# Reading a nanobody interface with ribonuclease VapC

One glutamate stands out on the target, ribonuclease VapC. It projects from a helix toward the second complementarity-determining loop (CDR2) of our starting nanobody, which both packs against it and hydrogen-bonds to it through the loop's backbone. Nearby lie more acidic residues and a patch of nonpolar side chains.

Target sequence: MRLFVDTSIFVDCLRREVVNSSRLFLESLIADNTGFTSAIAVAELSVGVHLSKRKDALDKTLELISLVEVIDINKDVAVEGGKIYSGLVKKGETIELNDCLISATSISQGVNKIVTRNVNHFERIKEIEVFTPEDLGY

Starting nanobody (VHH): EVQLVESGGGLVQPGGSLTLSCAASGFTGDIIVMAWYRQAPGKKRELVAYIFELGMINYMKSVKGRFTISRDNAKNSVYLQMNSLRAEDTAVYYCAARIEGYLRLYWGQGTLVTVSS

Modelled complex:
């Protein structure tokens, strides 16, 4: 299955107490699923790494990111992210711009299945299907 | 022509040890992650252990403390040291690899491990 992986799933595997279902999901990207993410998610992970006191934070983060194909943001994706954001503002359902950019990246790649912990954010975007690792059987 | 070749399987008594090897060839770039899977008769294939290029390692719960995964980057090889073997470790063991610049996973043909008196 082709799946877009949000920042929150990687964070689950980088915290002191690893969330087991997220680890099993990321392990599935070795053999069973094909994973993608946005450069925006990598930027968010980079913030966490550079604030971390853990000596191995960078290496662990880069190794988990290596399980997925990282998709760059171009002008067209950025415009679509702004459109998604503005549409949600008009409905009073605002979410972070970064989530809109991640969703726009997913849509641009034809990978409309997003795996995330932030279900209440991404479910507001009609073009995507939203899953937790548990929803996929992990 | 990416090829993964496993070796080291065989028959061993309970409590015994084996070392599995997997040598990878026919590609450019680095092996991002190498994993060992196993499949017992009538059961689903399960992930046994994996090792990343920069040293992240994990094991399935039932083998942790008994099995050790390692890699030799100069030989493009990974190893699984299996100690304190039990009957439930009987399976065909497969190596699998993700290689930098490739989207698909590559598999070996498997090596049989039988733990029996």
């Amino acid at each position: 299955m082709r799946l877009f992986v949000d920042t929150s799933i990687f964070v689950d595997c980088l915290r002191r107490e690893v969330v087991n279902s997220s680890r099993l999901f990321l392990e599935s990207l070795i053999a069973d699923n094909t994973g993608f993410t946005s450069a925006i998610a990598v930027a968010e992970l980079s913030v966490g790494v550079h604030l971390s006191k853990r000596k191995d934070a960078l290496d662990k983060t880069l190794e988990l990111i290596s399980l997925v194909e990282v998709i760059d943001i171009n002008k067209d994706v950025a415009v679509e992210g702004g459109k998604i954001y503005s549409g949600l503002v008009k409905k009073g359902e605002t979410i972070e711009l970064n989530d809109c950019l991640i969703s726009a990246t997913s849509i641009s790649q034809g990978v409309n299945k997003i795996v995330t912990r932030n279900v209440n954010h991404f479910e507001r975007i009609k073009e995507i299907e939203v899953f937790t690792p548990e929803d996929l059987g992990y | 022509e990416v090829q993964l070749v496993e070796s080291g399987g065989g028959l061993v008594q309970p409590g015994g040890s084996l070392t599995l090897s997997c040598a990878a060839s026919g590609f450019t770039g680095d092996i991002i992650v190498m994993a060992w899977y196993r499949q017992a008769p009538g059961k689903k294939r399960e992930l046994v252990a994996y090792i990343f290029e920069l040293g992240m390692i994990n094991y399935m719960k039932s083998v942790k403390g008994r099995f050790t995964i390692s890699r030799d980057n100069a030989k493009n090889s990974v190893y699984l040291q299996m100690n304190s073997l039990r009957a439930e470790d009987t399976a065909v063991y497969y190596c699998a690899a993700r290689i930098e610049g490739y989207l698909r996973l590559y598999w070996g043909q498997g090596t049989l491990v039988t733990v029996s008196s």

Every structure and every verdict on binding here comes from computation rather than experiment. Residues are numbered sequentially along each chain, without an antibody numbering scheme. All mutations are in the binder, and each step is compared with the reference, the best design up to that point.

## Step 1: Y50W

After Y50W, the predicted affinity for the target is much lower. Y50, in CDR2, hydrogen-bonds to target E27 and rests against both E27 and I30. With tryptophan there, the complex cannot be modelled reliably. The mutation removes the hydroxyl and enlarges the ring, so a lost bond, crowding or both could be responsible. The starting design remains the reference.

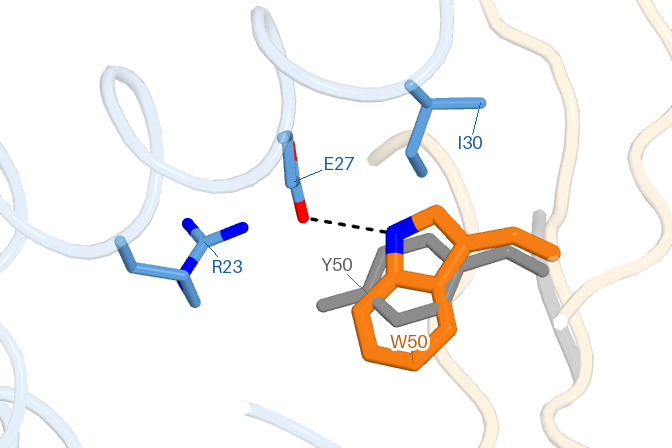
Y50W beside target R23, E27 and I30, with the old side chain in gray, the new one in orange and target residues in blue. In every panel, a dashed line is a polar contact in that particular model; the text counts only contacts that most of the models share.

## Step 2: L54I

With L54I, the modelled association seems to deteriorate. In CDR2, either side chain lies against target D59 and E63, and the backbone hydrogen bond to E63 persists. Elsewhere, binder R98 loses a hydrogen bond to the backbone of target L29. Isoleucine branches closer to the main chain and may suit the loop less well, but the local contacts do not explain the result. L54 stays.

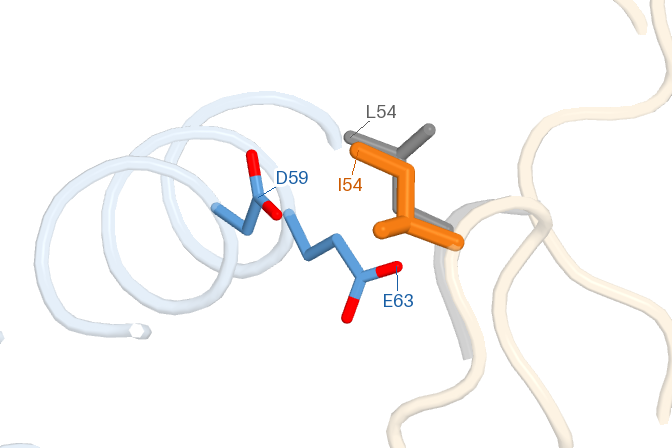
L54I with target D59 and E63.

## Step 3: F52N+E53Y

The complex bearing F52N+E53Y is predicted to be far looser than the reference complex. Within CDR2, F52 lies across target E63 and L67, while E53 only grazes E63. The variant has no dependable binding geometry. Placing a small polar amide where a ring covered a leucine is a plausible cost, although this step cannot separate the two mutations. Neither is kept.

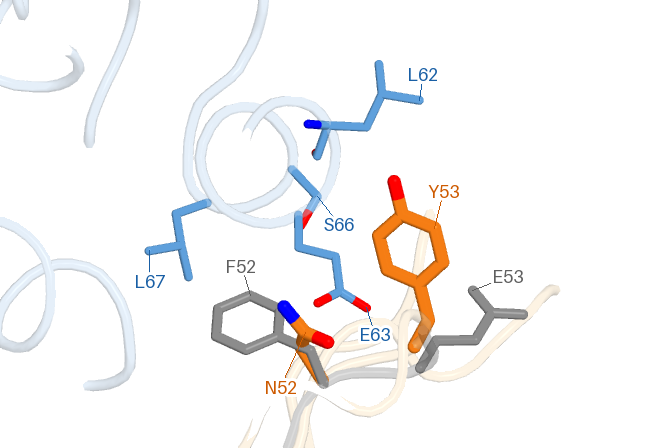
F52N+E53Y laid onto the reference pose, near target L62, E63, S66 and L67.

## Step 4: V33D+F52Y

Once V33D+F52Y is in the sequence, affinity is expected to fall sharply. In the reference, V33 of CDR1 makes a hydrophobic contact with target I30, and F52 meets target E63 and L67. No convincing arrangement emerges for the variant. Burying aspartate against isoleucine would strip water from a charge without giving it a partner, but the added hydroxyl at position 52 may also contribute. We discard the pair.

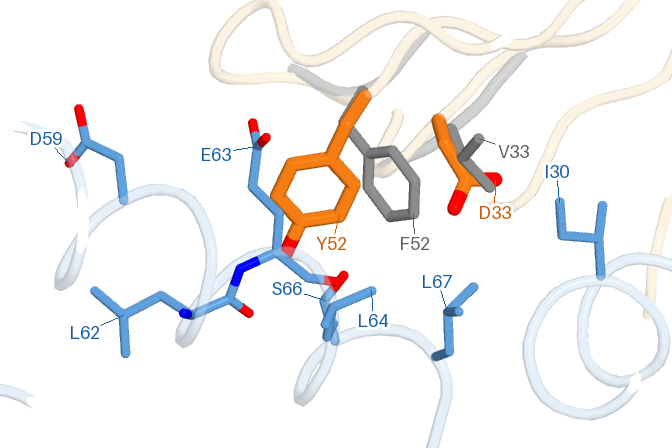
V33D+F52Y laid onto the reference pose, with target residues including I30, E63 and L67.

## Step 5: F52K

The F52K variant is one to drop, with far weaker predicted binding. Lysine might look like a partner for target E63, yet the model cannot place this binder with confidence. Phenylalanine offers a flat, nonpolar face to both E63 and L67, and a flexible, charged chain is probably a poor occupant of that space.

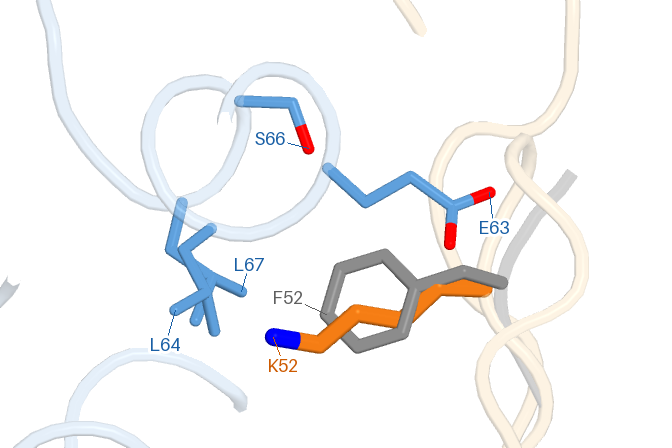
F52K laid onto the reference pose, beside target E63, L64, S66 and L67.

## Step 6: F52Y

After F52Y alone, the computed affinity is lower. The ring still meets target E63 and L67, but binder M56 loses contact with target K60, so accommodating the hydroxyl may shift CDR2. The penalty is milder than in step 4, which suggests that V33D adds damage of its own there. We retain F52.

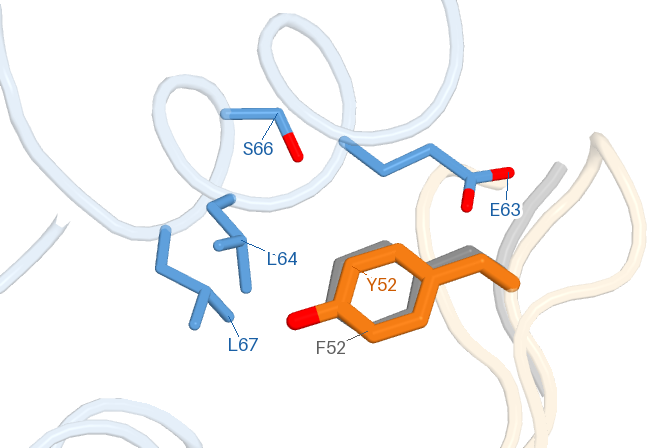
F52Y among target E63, L64, S66 and L67.

## Step 7: R98Y

With R98Y, the predicted association deteriorates severely. R98, in CDR3, hydrogen-bonds to the backbone of target L29 and I30, where a helix gives way to a loop. Exposed carbonyls at a helix end are natural partners for arginine, and tyrosine probably cannot serve them in the same way. The variant yields no trustworthy complex and is set aside.

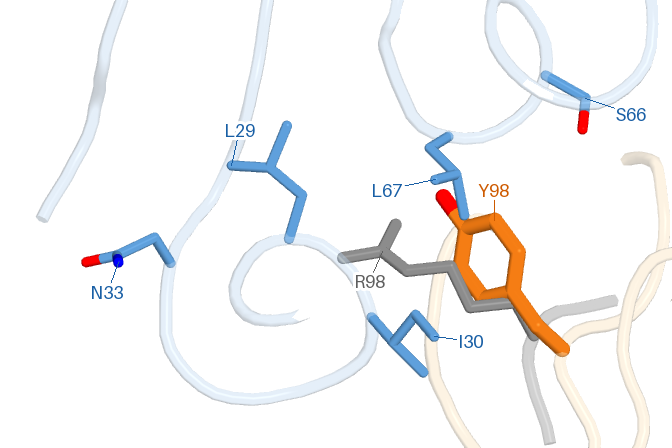
R98Y with target L29, I30, N33, S66 and L67.

## Step 8: M56I+N58H

The modelled complex bearing M56I+N58H is likely looser than with the reference. Both positions are in CDR2. M56 reaches target K60, E63 and L64, whereas the shorter isoleucine misses L64 while keeping the other contacts. N58 hydrogen-bonds to target E27, but histidine instead bonds to and leans on target R23. Binder Y37 also gains contact with target I30. The new interactions apparently fail to repay the losses, though neither mutation can be blamed individually. The reference is unchanged.

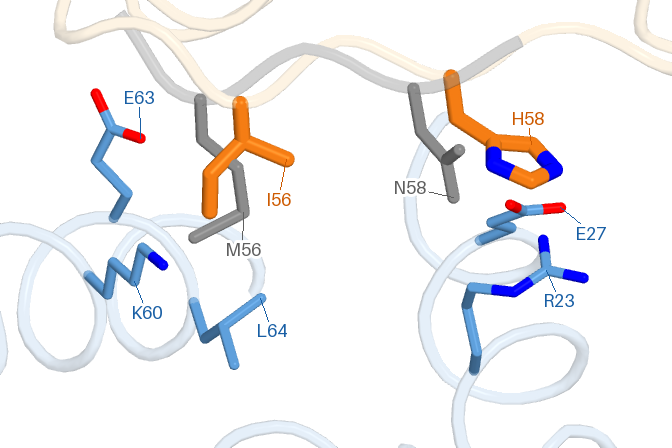
M56I+N58H with target R23, E27, K60, E63 and L64.

## Step 9: F52G

Once F52G is in the sequence, predicted affinity is lower. Glycine gives up target L67 and scarcely reaches E63. Binder E53 gains a backbone hydrogen bond to E63, while binder M56 parts from target K60. Removing the side chain costs less than installing lysine, which suggests that an unsuitable occupant can be worse than a gap. F52 again stays.

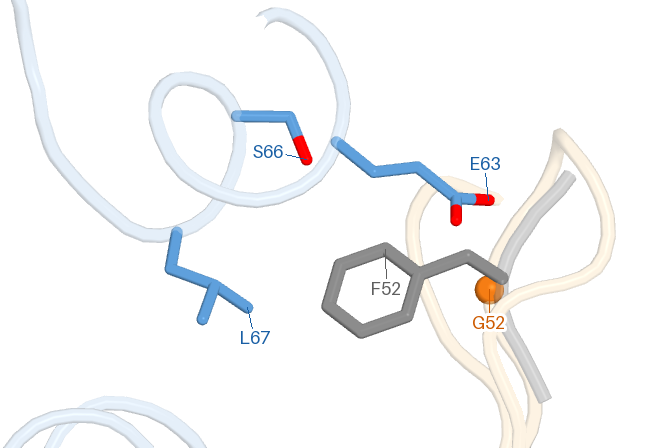
F52G beside target E63, S66 and L67.

## Step 10: I32F+E53L

The I32F+E53L variant brings no clear gain or loss in predicted binding. In CDR1, phenylalanine rests on target S66 as isoleucine does, and position 53 still only brushes target E63. Extra hydrophobic surface appears to find nothing new to cover. The bond from binder R98 to target L29 disappears here too, so its loss is a doubtful explanation for step 2. The pair is not carried forward.

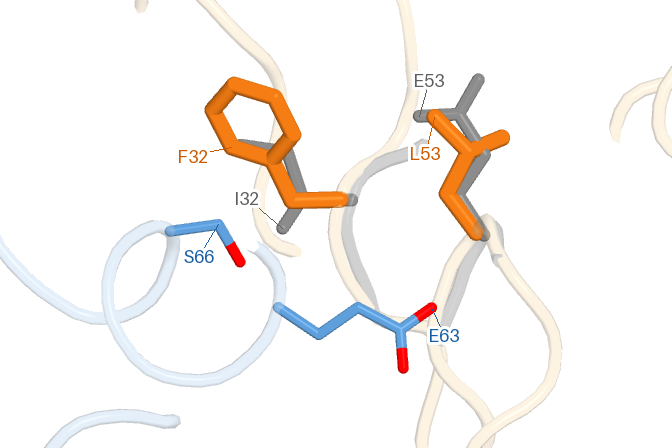
I32F+E53L with target E63 and S66.

## Step 11: F52R

After F52R, the predicted affinity is far lower. The ring that covers target E63 and L67 is gone, and no reliable docking takes its place. Arginine thus echoes lysine: a long, positive side chain seems unwelcome beside L67, even with a glutamate close by. The reference stands.

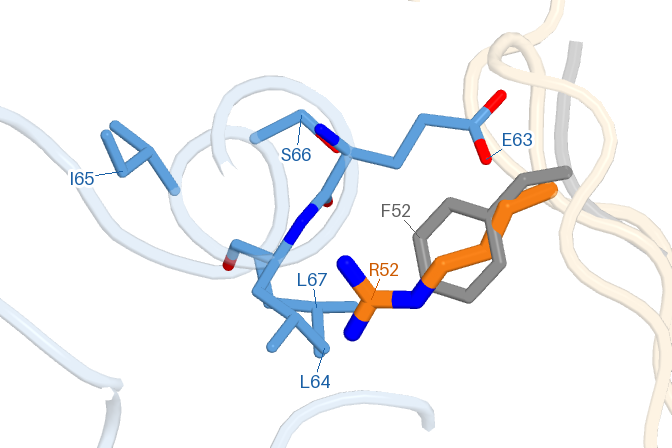
F52R laid onto the reference pose, along target E63 through L67.

## Step 12: L54Q

With L54Q, the computed association seems to weaken. The backbone hydrogen bond to target E63 survives, but the packing against D59 and E63 is lost, as is the contact between binder M56 and target K60. Acidic residues have carbon atoms to pack against, and leucine appears to use them better than the more polar glutamine. We keep leucine.

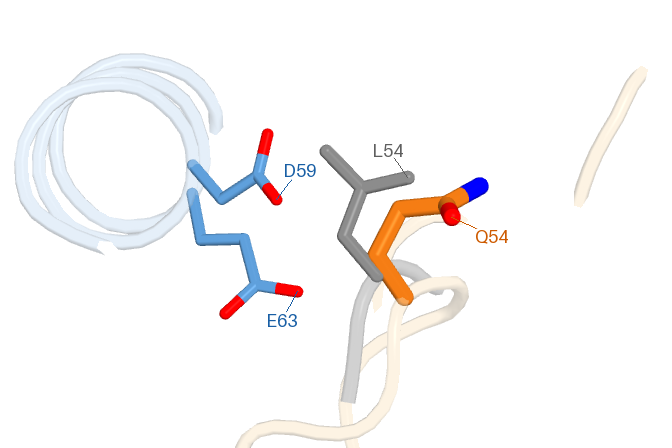
L54Q next to target D59 and E63.

## Step 13: R104E

The complex bearing R104E is predicted to be tighter than the reference complex. Neither arginine nor glutamate at this CDR3 position touches the target consistently, and the contact changes occur elsewhere. Binder L105 exchanges target I30 for D32, framework residue W107 gains a hydrogen bond to the backbone of target A31, and binder L54 leaves target D59. The charge reversal may alter how CDR3 settles, but no direct contact accounts for the gain. R104E enters the reference.

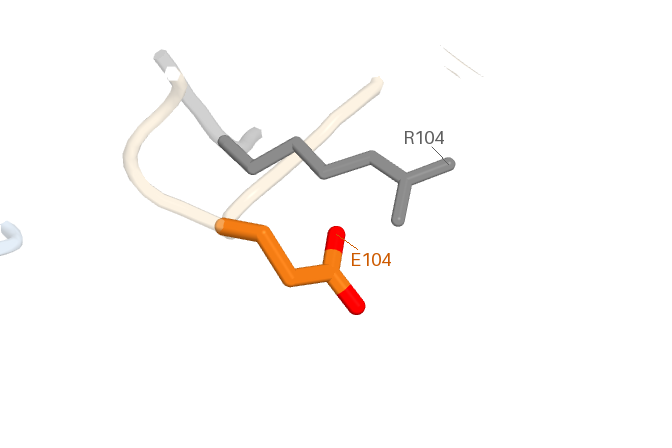
R104E, with no target residue close enough to be drawn.

## Step 14: R98W+L105F

Once R98W+L105F is in the sequence, affinity is expected to be much lower. In the current reference, R98 hydrogen-bonds to the backbone of target L29 and N33, and L105 lies along the target loop at A31, D32 and N33. The variant cannot be positioned with any certainty. Two bulky rings in CDR3 may crowd this loop, and arginine's bonding groups are removed as well. We cannot apportion the loss, and neither mutation is kept.

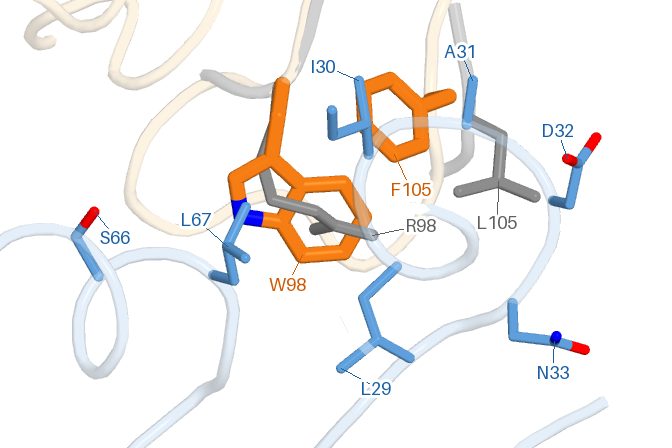
R98W+L105F laid onto the reference pose, with target L29 through N33, S66 and L67.

## Step 15: L105A

The L105A variant is a keeper, predicted to bind the target better. Where leucine touches target A31, D32 and N33, alanine touches only A31. Binder L54 regains target D59, and binder W107 loses its hydrogen bond to A31. Perhaps a methyl group fits against the loop while leaving polar D32 and N33 better exposed to water. The reference now carries R104E+L105A.

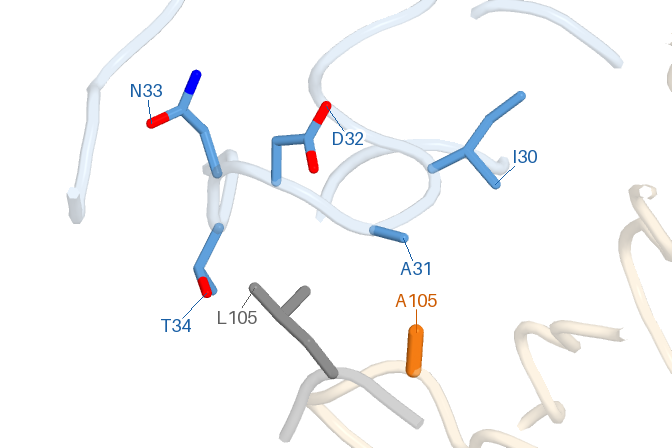
L105A beside target I30 through T34.

## Step 16: I32N+I57L

After I32N+I57L, the computed affinity is higher. In CDR1, asparagine preserves the contact with target S66 and adds a hydrogen bond to its backbone, which an isoleucine side chain cannot make. Position 57 in CDR2 has no persistent target contact before or after. Binder L103 gains contact with target T34, while the hydrogen bonds from binder M56 to target E63 and from binder N58 to target E27 disappear. The new bond is an attractive explanation, but I57L could act indirectly, so the credit belongs to the pair. Both join the reference.

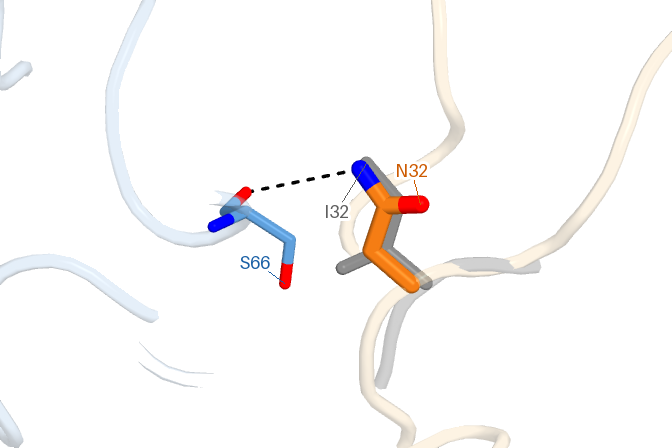
I32N with target S66.

## Step 17: R98Y

With R98Y on this newer reference, the modelled association seems to deteriorate. R98 now rests against target I30 without its earlier hydrogen bonds, whereas tyrosine settles on target L67. Binder M56 recovers its backbone bond to target E63, but binder L103 loses target T34. The penalty is smaller than in step 7, possibly because arginine has less to give up in this setting. R98 is retained.

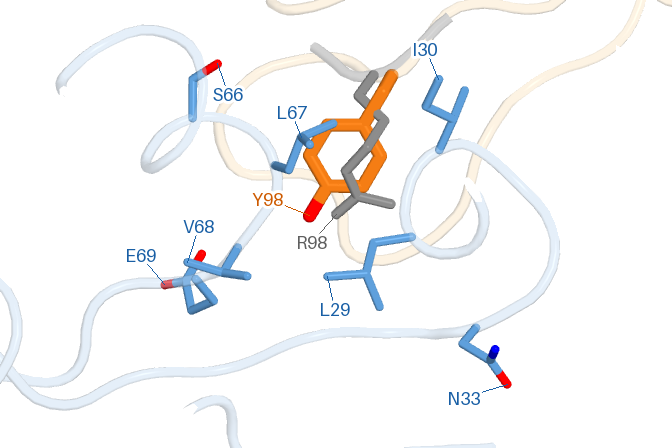
R98Y with target residues including I30, N33 and L67.

## The resulting design

The best design overall is that of step 16, carrying I32N+I57L+R104E+L105A. Its predicted binding is far better than that of the start, and its interface is modelled with confidence.

Final sequence: EVQLVESGGGLVQPGGSLTLSCAASGFTGDINVMAWYRQAPGKKRELVAYIFELGMLNYMKSVKGRFTISRDNAKNSVYLQMNSLRAEDTAVYYCAARIEGYLEAYWGQGTLVTVSS

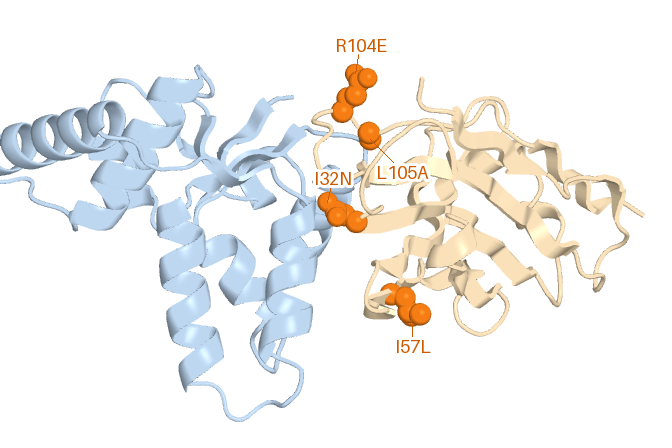
The whole final complex, with the target in pale blue, the binder in pale orange and the side chains changed by I32N+I57L+R104E+L105A as orange spheres.

## What this target wants from a binder

Along the target helix that carries E63, the predictions favor nonpolar side chains on a CDR2 whose backbone supplies the hydrogen bonds. Binder F52 covers target E63 and L67, binder L54 meets D59 and E63, and the backbone at L54 and G55 bonds to E63. Binder M56 extends the packing to target K60 and L64, although it is never varied alone.

Around target E27 and I30, the models favor tyrosine at binder position 50, arginine at 98 and, on less direct evidence, nonpolar valine at 33. The binder's framework also takes part through residues untested here: L47 meets target E27, Y37 and W107 meet target A31, and R45 forms a salt bridge with target D32.

In CDR3, where L103 ends up against target T34 and F36, the predictions prefer a small alanine at 105 and glutamate over arginine at 104. They also favor an asparagine at binder position 32 that reaches the backbone of target S66, at least when paired with leucine at 57.

The binder changes they disfavor are a positive charge, an added hydroxyl or a missing side chain at 52, isoleucine or glutamine at 54, tryptophan at 50, an aromatic ring at 98 and probably aspartate at 33. Acidic as this site is, the predictions favor a well-fitting nonpolar ring at position 52 over an opposite charge.